# Designing a minibinder for a DUF6699 domain-containing protein from Atheliaceae

Target: MHLHDITVNDQIAFTSPTTSRIPSCPLIWDLRDPPSTAAQLVPSHTRTSTSISATPRPRTRLPSEPATSPPVSALHIKCGLFSANRWRMSAHNARGVTVSDVLCTIHATVHVPLTKAEWAAMSDKQHARVKRAYDARWQGAKHPERERAEGLRRVDALLGCTRFGGLIMSFEKDFECVLSLTRSSMG

Starting binder: MSEERRKILREIPFLAEYIENLVARNGGGLDIEELVKYVVEARRKGESLDEIFEELNKREKEVEDR

This is the structural model for those sequences.
Amino acid sequence: MHLHDITVNDQIAFTSPTTSRIPSCPLIWDLRDPPSTAAQLVPSHTRTSTSISATPRPRTRLPSEPATSPPVSALHIKCGLFSANRWRMSAHNARGVTVSDVLCTIHATVHVPLTKAEWAAMSDKQHARVKRAYDARWQGAKHPERERAEGLRRVDALLGCTRFGGLIMSFEKDFECVLSLTRSSMG
Amino acid sequence: MSEERRKILREIPFLAEYIENLVARNGGGLDIEELVKYVVEARRKGESLDEIFEELNKREKEVEDR
Repeated sequence: MHLHDITVNDQIAFTSPTTSRIPSCPLIWDLRDPPSTAAQLVPSHTRTSTSISATPRPRTRLPSEPATSPPVSALHIKCGLFSANRWRMSAHNARGVTVSDVLCTIHATVHVPLTKAEWAAMSDKQHARVKRAYDARWQGAKHPERERAEGLRRVDALLGCTRFGGLIMSFEKDFECVLSLTRSSMG
Repeated sequence: MSEERRKILREIPFLAEYIENLVARNGGGLDIEELVKYVVEARRKGESLDEIFEELNKREKEVEDR
């Protein structure tokens, strides 16, 4: 089995938005929030509606399904919006990397405190924008006082592009995928 | 050969969305059409995604510094 056979699980796969009004990924998740808050669009099959909209339903636990087919023991993830900081992400699971492993890995990576070097590399305009994103995050958090006290995190440097948009396998490197992020409607 | 070309064609919608998000977060100081043309040509020439992301980040910073 060679690398051209690896596909991303449909729950977390990026699909082209050009063919449909359906979002690029069925998973509804904002990286500012824990993976447990992720919800999945479920197609409506009700006879009372011709609507194609699906009601997101929060999952009570993270999916244990493999992140890829076939399953892999390590999955490397990169994102172009991380390029200024080159945050490295790798999910590892000897039994096969799961969807849950991927979401947790991404969340952990973007919730690392913003370093002094990362901050110093930003312009004054960027500082103001990052602080605004930080304020929006802690003010909307379940525990605002704790989030505020913990300070700036890397996710704040995404400037509101924190909605999970899906993964696509990279053809450049084995076991690597690229993460899409889109603007969050939650501000 | 056709497999590699097929993979590149799948990437283009992904990269277009990335460019749209980059432009949107910068208040529209970047030209979407120009960036798309750059990315398509760069991938055709074999530039890596890392090289492309670095160049797009550089252009973003240049606009920000104006």

All structures and outcomes here are computed predictions, with no binding measured.

## D50->E

Problem: Is the interaction with the target likely to be reinforced by D50->E?

Solution: No, it is likely undermined. Both acids in binder helix 3 form a salt bridge with target K78, so the contacts leave the decline unexplained. The starting binder remains the running best.

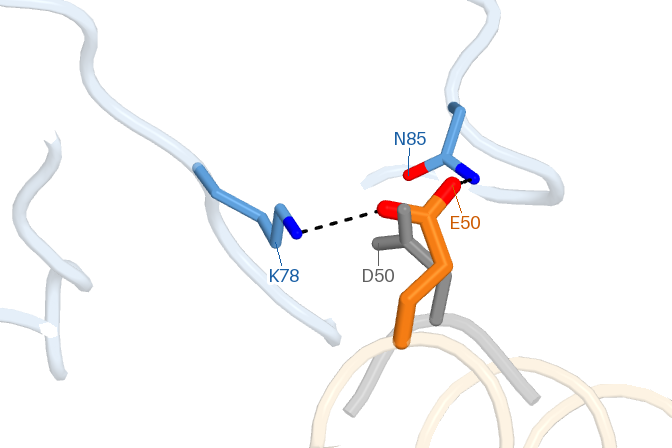
D50->E near target K78 and N85, with the old side chain gray, the new one orange and target residues blue. Each close-up shows one of several predicted models, with close polar atoms joined by dashes; the text counts only contacts that most of the models share.

## K7->L + R25->L

Problem: Might K7->L + R25->L be expected to bind more poorly?

Solution: No; binding should be similar, and neither mutation is kept. In helix 1, L7 still rests against target F171, while L25 retains the backbone hydrogen bond to target R129 and the packing against L159 and C161. These contacts apparently need no positive charge.

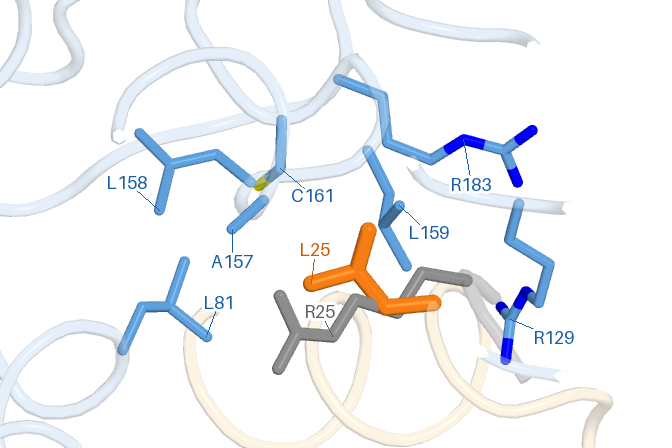
R25->L near target L81, R129, L159 and C161.

## N26->Y + E47->D

Problem: Would dropping N26->Y + E47->D from the panel mean missing a better binder?

Solution: No, drop it; predicted binding declines. N26 in helix 1 only grazes target R129, whereas tyrosine lies against Q126, R129 and L159 and hydrogen-bonds to Q126. However, binder R25 loses its backbone bond to R129. Loop residue 47 hardly reaches target E172 either way. Neither mutation can be singled out.

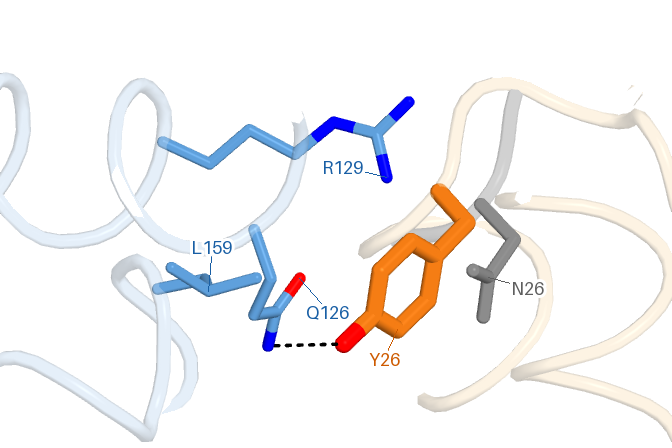
N26->Y near target Q126, R129 and L159.

## K7->E

Problem: Does K7->E give the target a stronger partner than the running best?

Solution: No, a predicted equivalent, so K7 stays. Glutamate leans on target F171 as lysine does, suggesting that the side chain's carbons matter more than its charge.

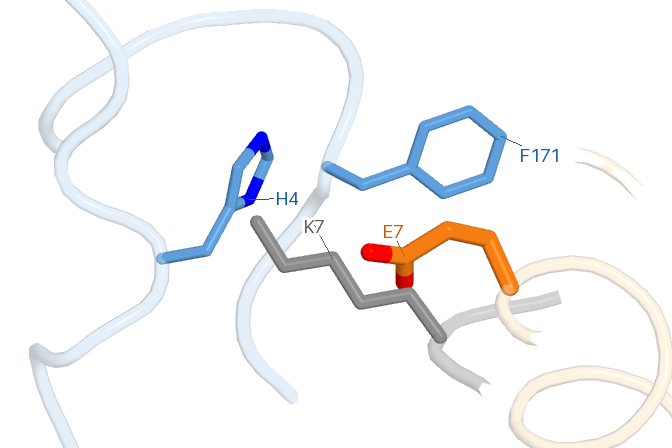
K7->E near target H4 and F171.

## E11->R

Problem: Is E11->R likely to reinforce the interaction?

Solution: No, it likely undermines it and is discarded. E11 in helix 1 lies against target F171, but arginine finds no lasting contact. Binder K7 also leaves F171 and binder N21 leaves target T182, suggesting that the helix shifts.

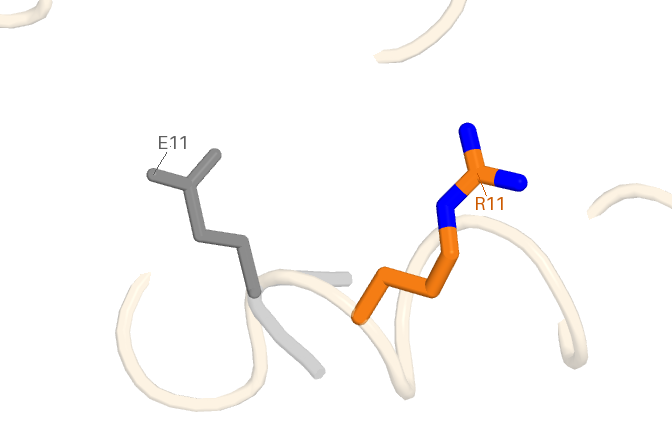
E11->R, with the old binder superimposed on the new pose.

## E3->D

Problem: Might E3->D be expected to bind more poorly?

Solution: No; binding should be similar, and E3 stays. Neither acid, early in helix 1, holds a stable contact with the target. A new salt bridge between binder D50 and target R88 brings no evident benefit.

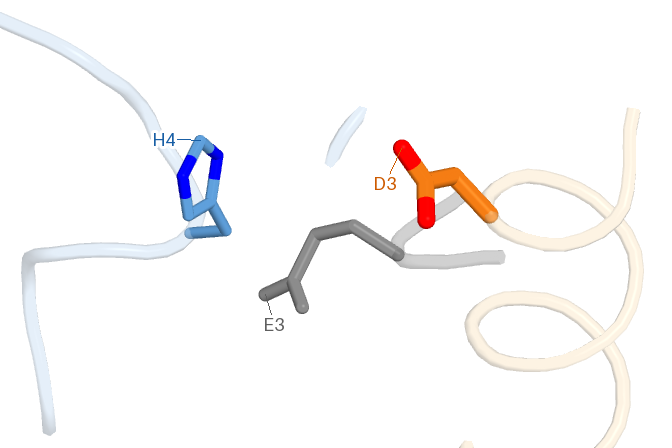
E3->D near target H4.

## F53->L

Problem: Would dropping F53->L mean missing a better binder?

Solution: No, drop it; predicted binding falls sharply. F53 in helix 3 covers target G80 and V178, and with leucine the binder cannot be placed reliably. Glycine leaves backbone exposed, which a flat ring probably covers better than a smaller, branched side chain.

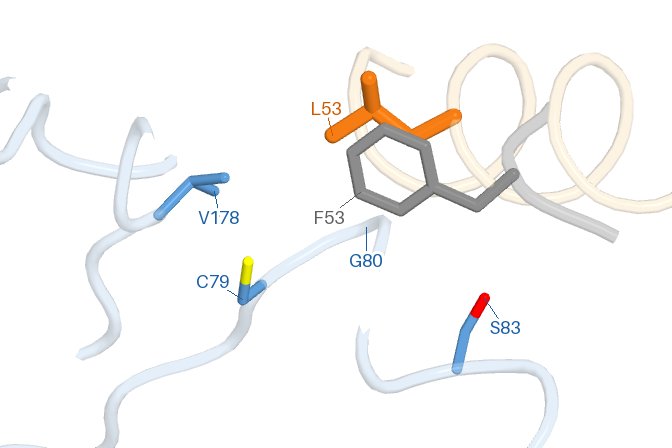
F53->L near target C79, G80, S83 and V178.

## R43->P + L49->N

Problem: Does R43->P + L49->N give the target a stronger partner?

Solution: No, a far weaker one is predicted, and it is discarded. R43 in helix 2 forms a salt bridge with target E172, which L49 in helix 3 also holds through packing and a backbone hydrogen bond. The new design has no dependable binding position. Proline removes the charge and may disrupt the helix, while asparagine removes nonpolar bulk; either could be responsible.

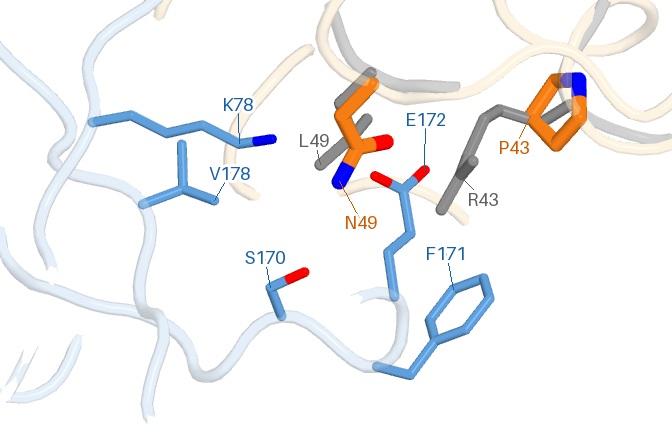
R43->P + L49->N superimposed on the earlier pose, near target K78, F171, E172 and V178.

## E17->Q + A24->D

Problem: Is E17->Q + A24->D likely to reinforce the interaction?

Solution: Yes, likely so, and this becomes the running best. In helix 1, Q17 keeps glutamate's contact with target T182 and adds target F14. D24 settles against target R183, which alanine only brushes, plausibly helped by their opposite charges. Binder R25 and N57 gain hydrogen bonds to target L158 and S83, respectively. The mutations share the credit.

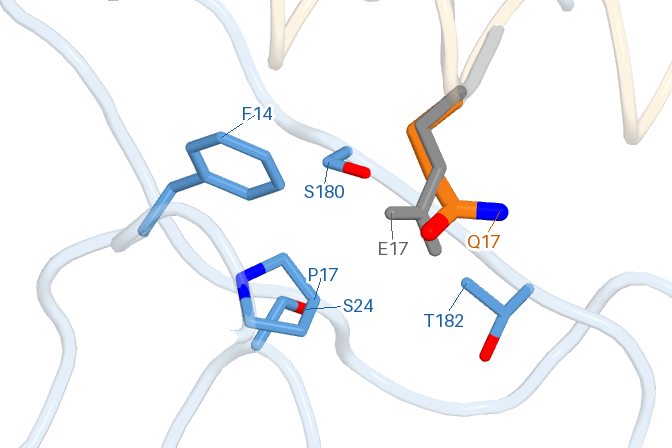
E17->Q near target F14, P17, S180 and T182.

## F14->S

Problem: Might F14->S be expected to bind more poorly?

Solution: Yes, poorer binding is expected, so phenylalanine stays. Binder F14 in helix 1 nestles among target F14, I168, V178, L179 and S180. Serine reaches only target F14, probably leaving this largely nonpolar patch unfilled. Binder Q17, Y18 and N21 also lose contacts.

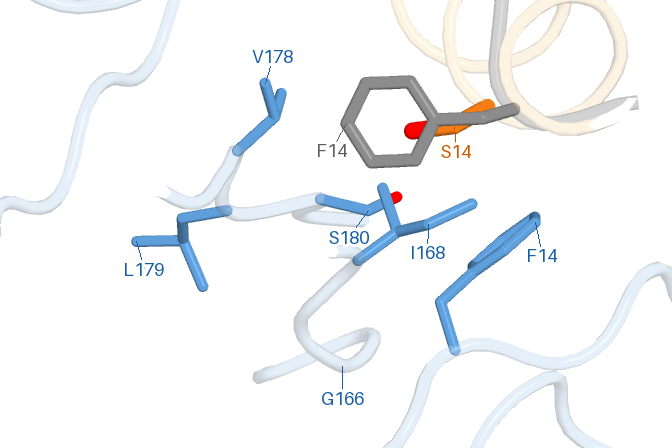
Binder F14->S near target F14, I168, V178, L179 and S180.

## E54->M

Problem: Would dropping E54->M mean missing a better binder?

Solution: No, predicted binding is about the same, and E54 stays. Methionine in helix 3 gives up glutamate's salt bridge with target R86, and binder N57 loses its bond to target S83. Both seem dispensable here.

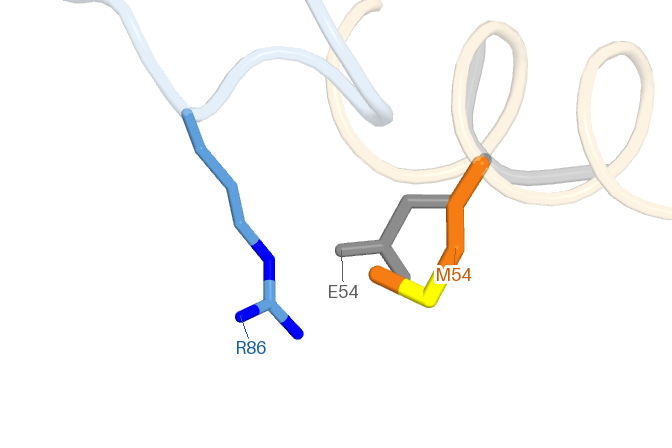
E54->M near target R86.

## N26->K + F53->Y

Problem: Does N26->K + F53->Y give the target a stronger partner?

Solution: No, a far weaker one is predicted, and it is discarded. No trustworthy placement emerges. Lysine brings positive charge near target R129, and tyrosine adds a hydroxyl to the ring covering target G80 and V178. F53->L makes position 53 suspect, but lysine may contribute.

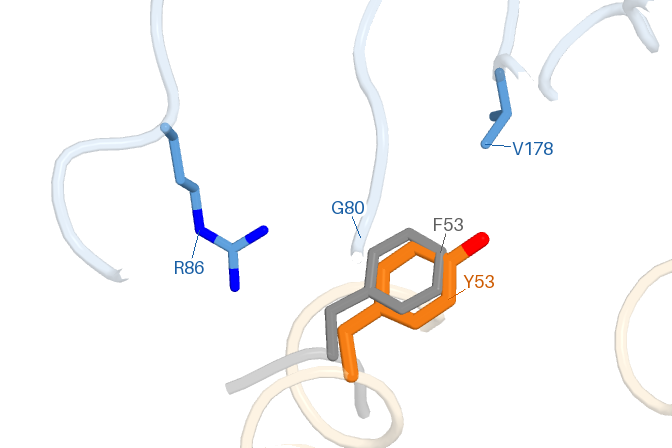
F53->Y near target G80, R86 and V178.

## N21->D + E64->D

Problem: Is N21->D + E64->D likely to reinforce the interaction?

Solution: Yes, likely so, making this the running best. D21 in helix 1 keeps target T182 but loses asparagine's contact with C161 and bond to the L181 backbone. D64 in helix 3 retains target Q126 and the R129 salt bridge, and adds K125. Binder R25 gains packing against target L81 and C161, though it and Y18 lose hydrogen bonds. These mixed changes give no clear cause.

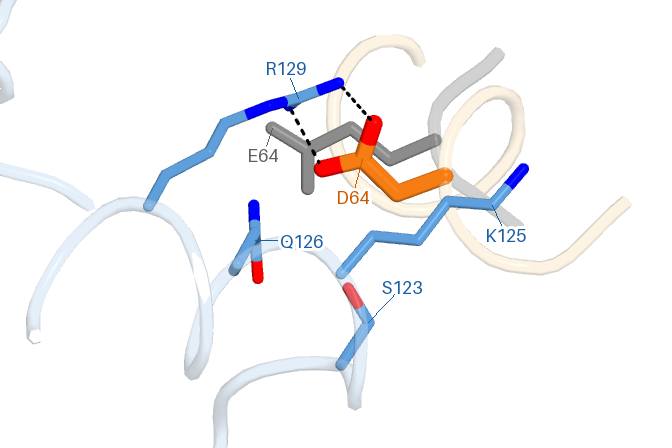
E64->D near target S123, K125, Q126 and R129.

## E11->Y + E54->Y

Problem: Might E11->Y + E54->Y be expected to bind more poorly?

Solution: Yes, poorer binding is expected, and neither is kept. Y11 trades packing against target F171 for I168 and hydrogen-bonds to the M169 and F171 backbone. Y54 loses the target R86 salt bridge and merely skims S83. E54->M tolerates losing that bridge, so tyrosine's bulk at either position is a likelier cause.

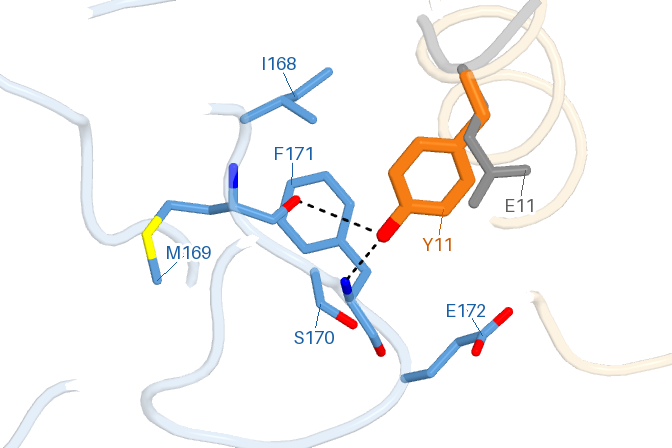
E11->Y near target I168, M169, F171 and E172.

## G27->E

Problem: Would dropping G27->E mean missing a better binder?

Solution: Yes, keep it; predicted binding improves, and it becomes the running best. Glycine in the loop after helix 1 has no lasting target contact, whereas glutamate forms a salt bridge with target R132, the probable source of the gain. Binder N57 also gains a hydrogen bond to the target F82 backbone.

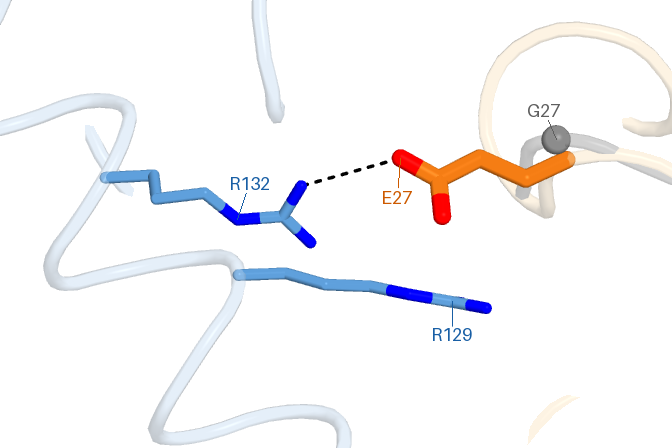
G27->E near target R129 and R132.

## R25->M + L35->G

Problem: Does R25->M + L35->G give the target a stronger partner?

Solution: No, a predicted equivalent, so neither is kept. Methionine loses arginine's bond to the target L81 backbone but retains packing against L81, L159 and C161 and adds L158. As with leucine, a nonpolar chain seems adequate. Position 35 in helix 2 stays clear of the target.

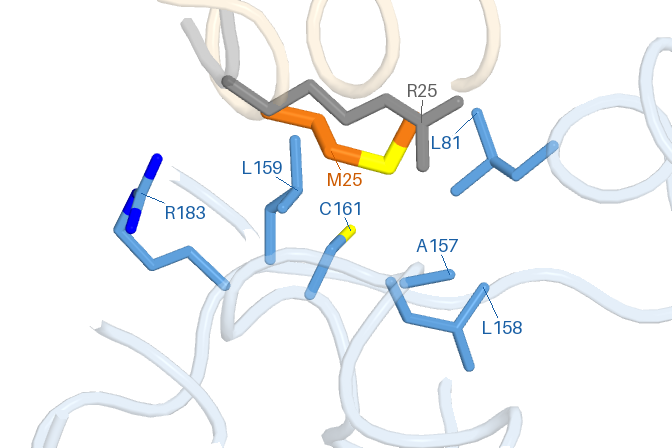
R25->M near target L81, L158, L159 and C161.

## R5->D + R43->K

Problem: Is R5->D + R43->K likely to reinforce the interaction?

Solution: No, it likely undermines it and is discarded. Position 5 in helix 1 has no regular target contact either way. The shorter K43 loses arginine's salt bridge with target E172, and binder E11 now sits near that like charge. This may explain the decline, although R5->D cannot be excluded.

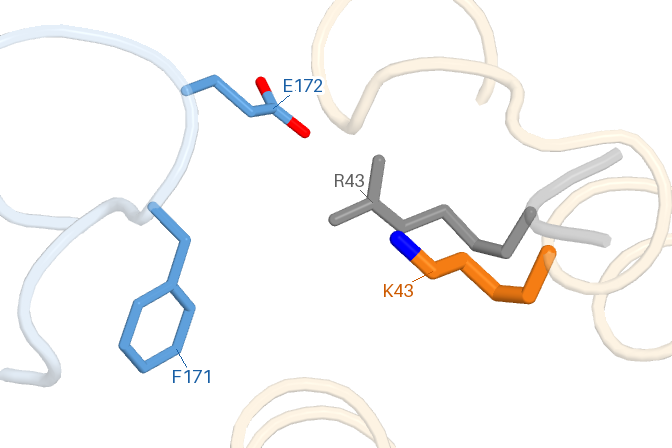
R43->K near target F171 and E172.

## E3->I + L49->H

Problem: Might E3->I + L49->H be expected to bind more poorly?

Solution: Yes, much poorer binding is expected, and neither is kept. E3 now touches target H4, whereas isoleucine meets target D5. H49 still lies against target E172 but loses leucine's backbone hydrogen bond, perhaps because its ring shifts the backbone. The mutations' separate effects are unknown.

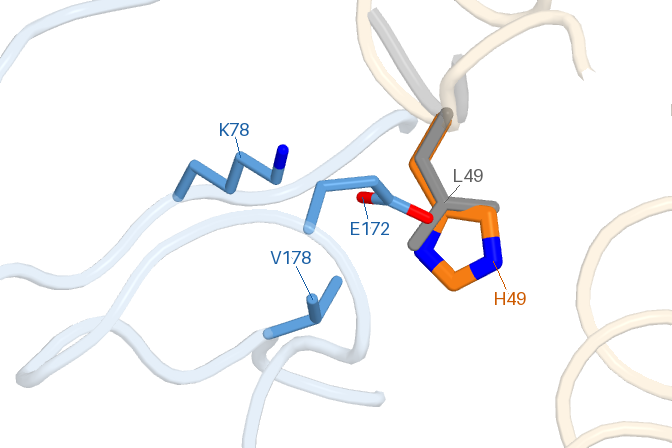
L49->H near target K78, E172 and V178.

## What the predictions favor

The overall best design carries E17->Q + N21->D + A24->D + G27->E + E64->D. It is predicted to bind far better than the start, with a confidently modelled interface.

Final binder: MSEERRKILREIPFLAQYIEDLVDRNEGGLDIEELVKYVVEARRKGESLDEIFEELNKREKEVDDR

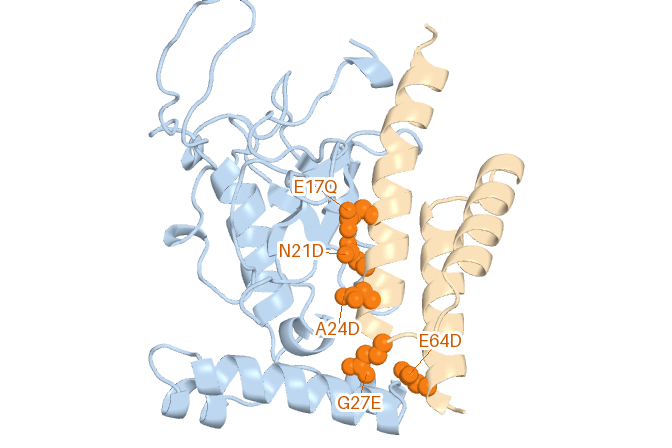
The final complex, with the target pale blue, the binder pale orange and mutated side chains as orange spheres.

The predictions favor phenylalanine at binder position 14, filling the patch around target I168 and V178, and at 53, covering target G80. They favor R43 and L49 together holding target E172, and aspartate over glutamate at 50, beside target K78.

Acids suit the target's arginines: binder E27 pairs with R132, D24 with R183 and D64 with R129, though only E27 is tested alone. Binder Q17 and D21 lie against target T182, each arriving with another mutation. Positions 7 and 25 accept charged or nonpolar chains that preserve packing, and 54 can spare its salt bridge.

The predictions argue against shrinking binder F14 or F53 and against arginine at 11. Every design that replaces binder N26, R43 or L49, or introduces a tyrosine, also fares worse, although those mutations always come in pairs.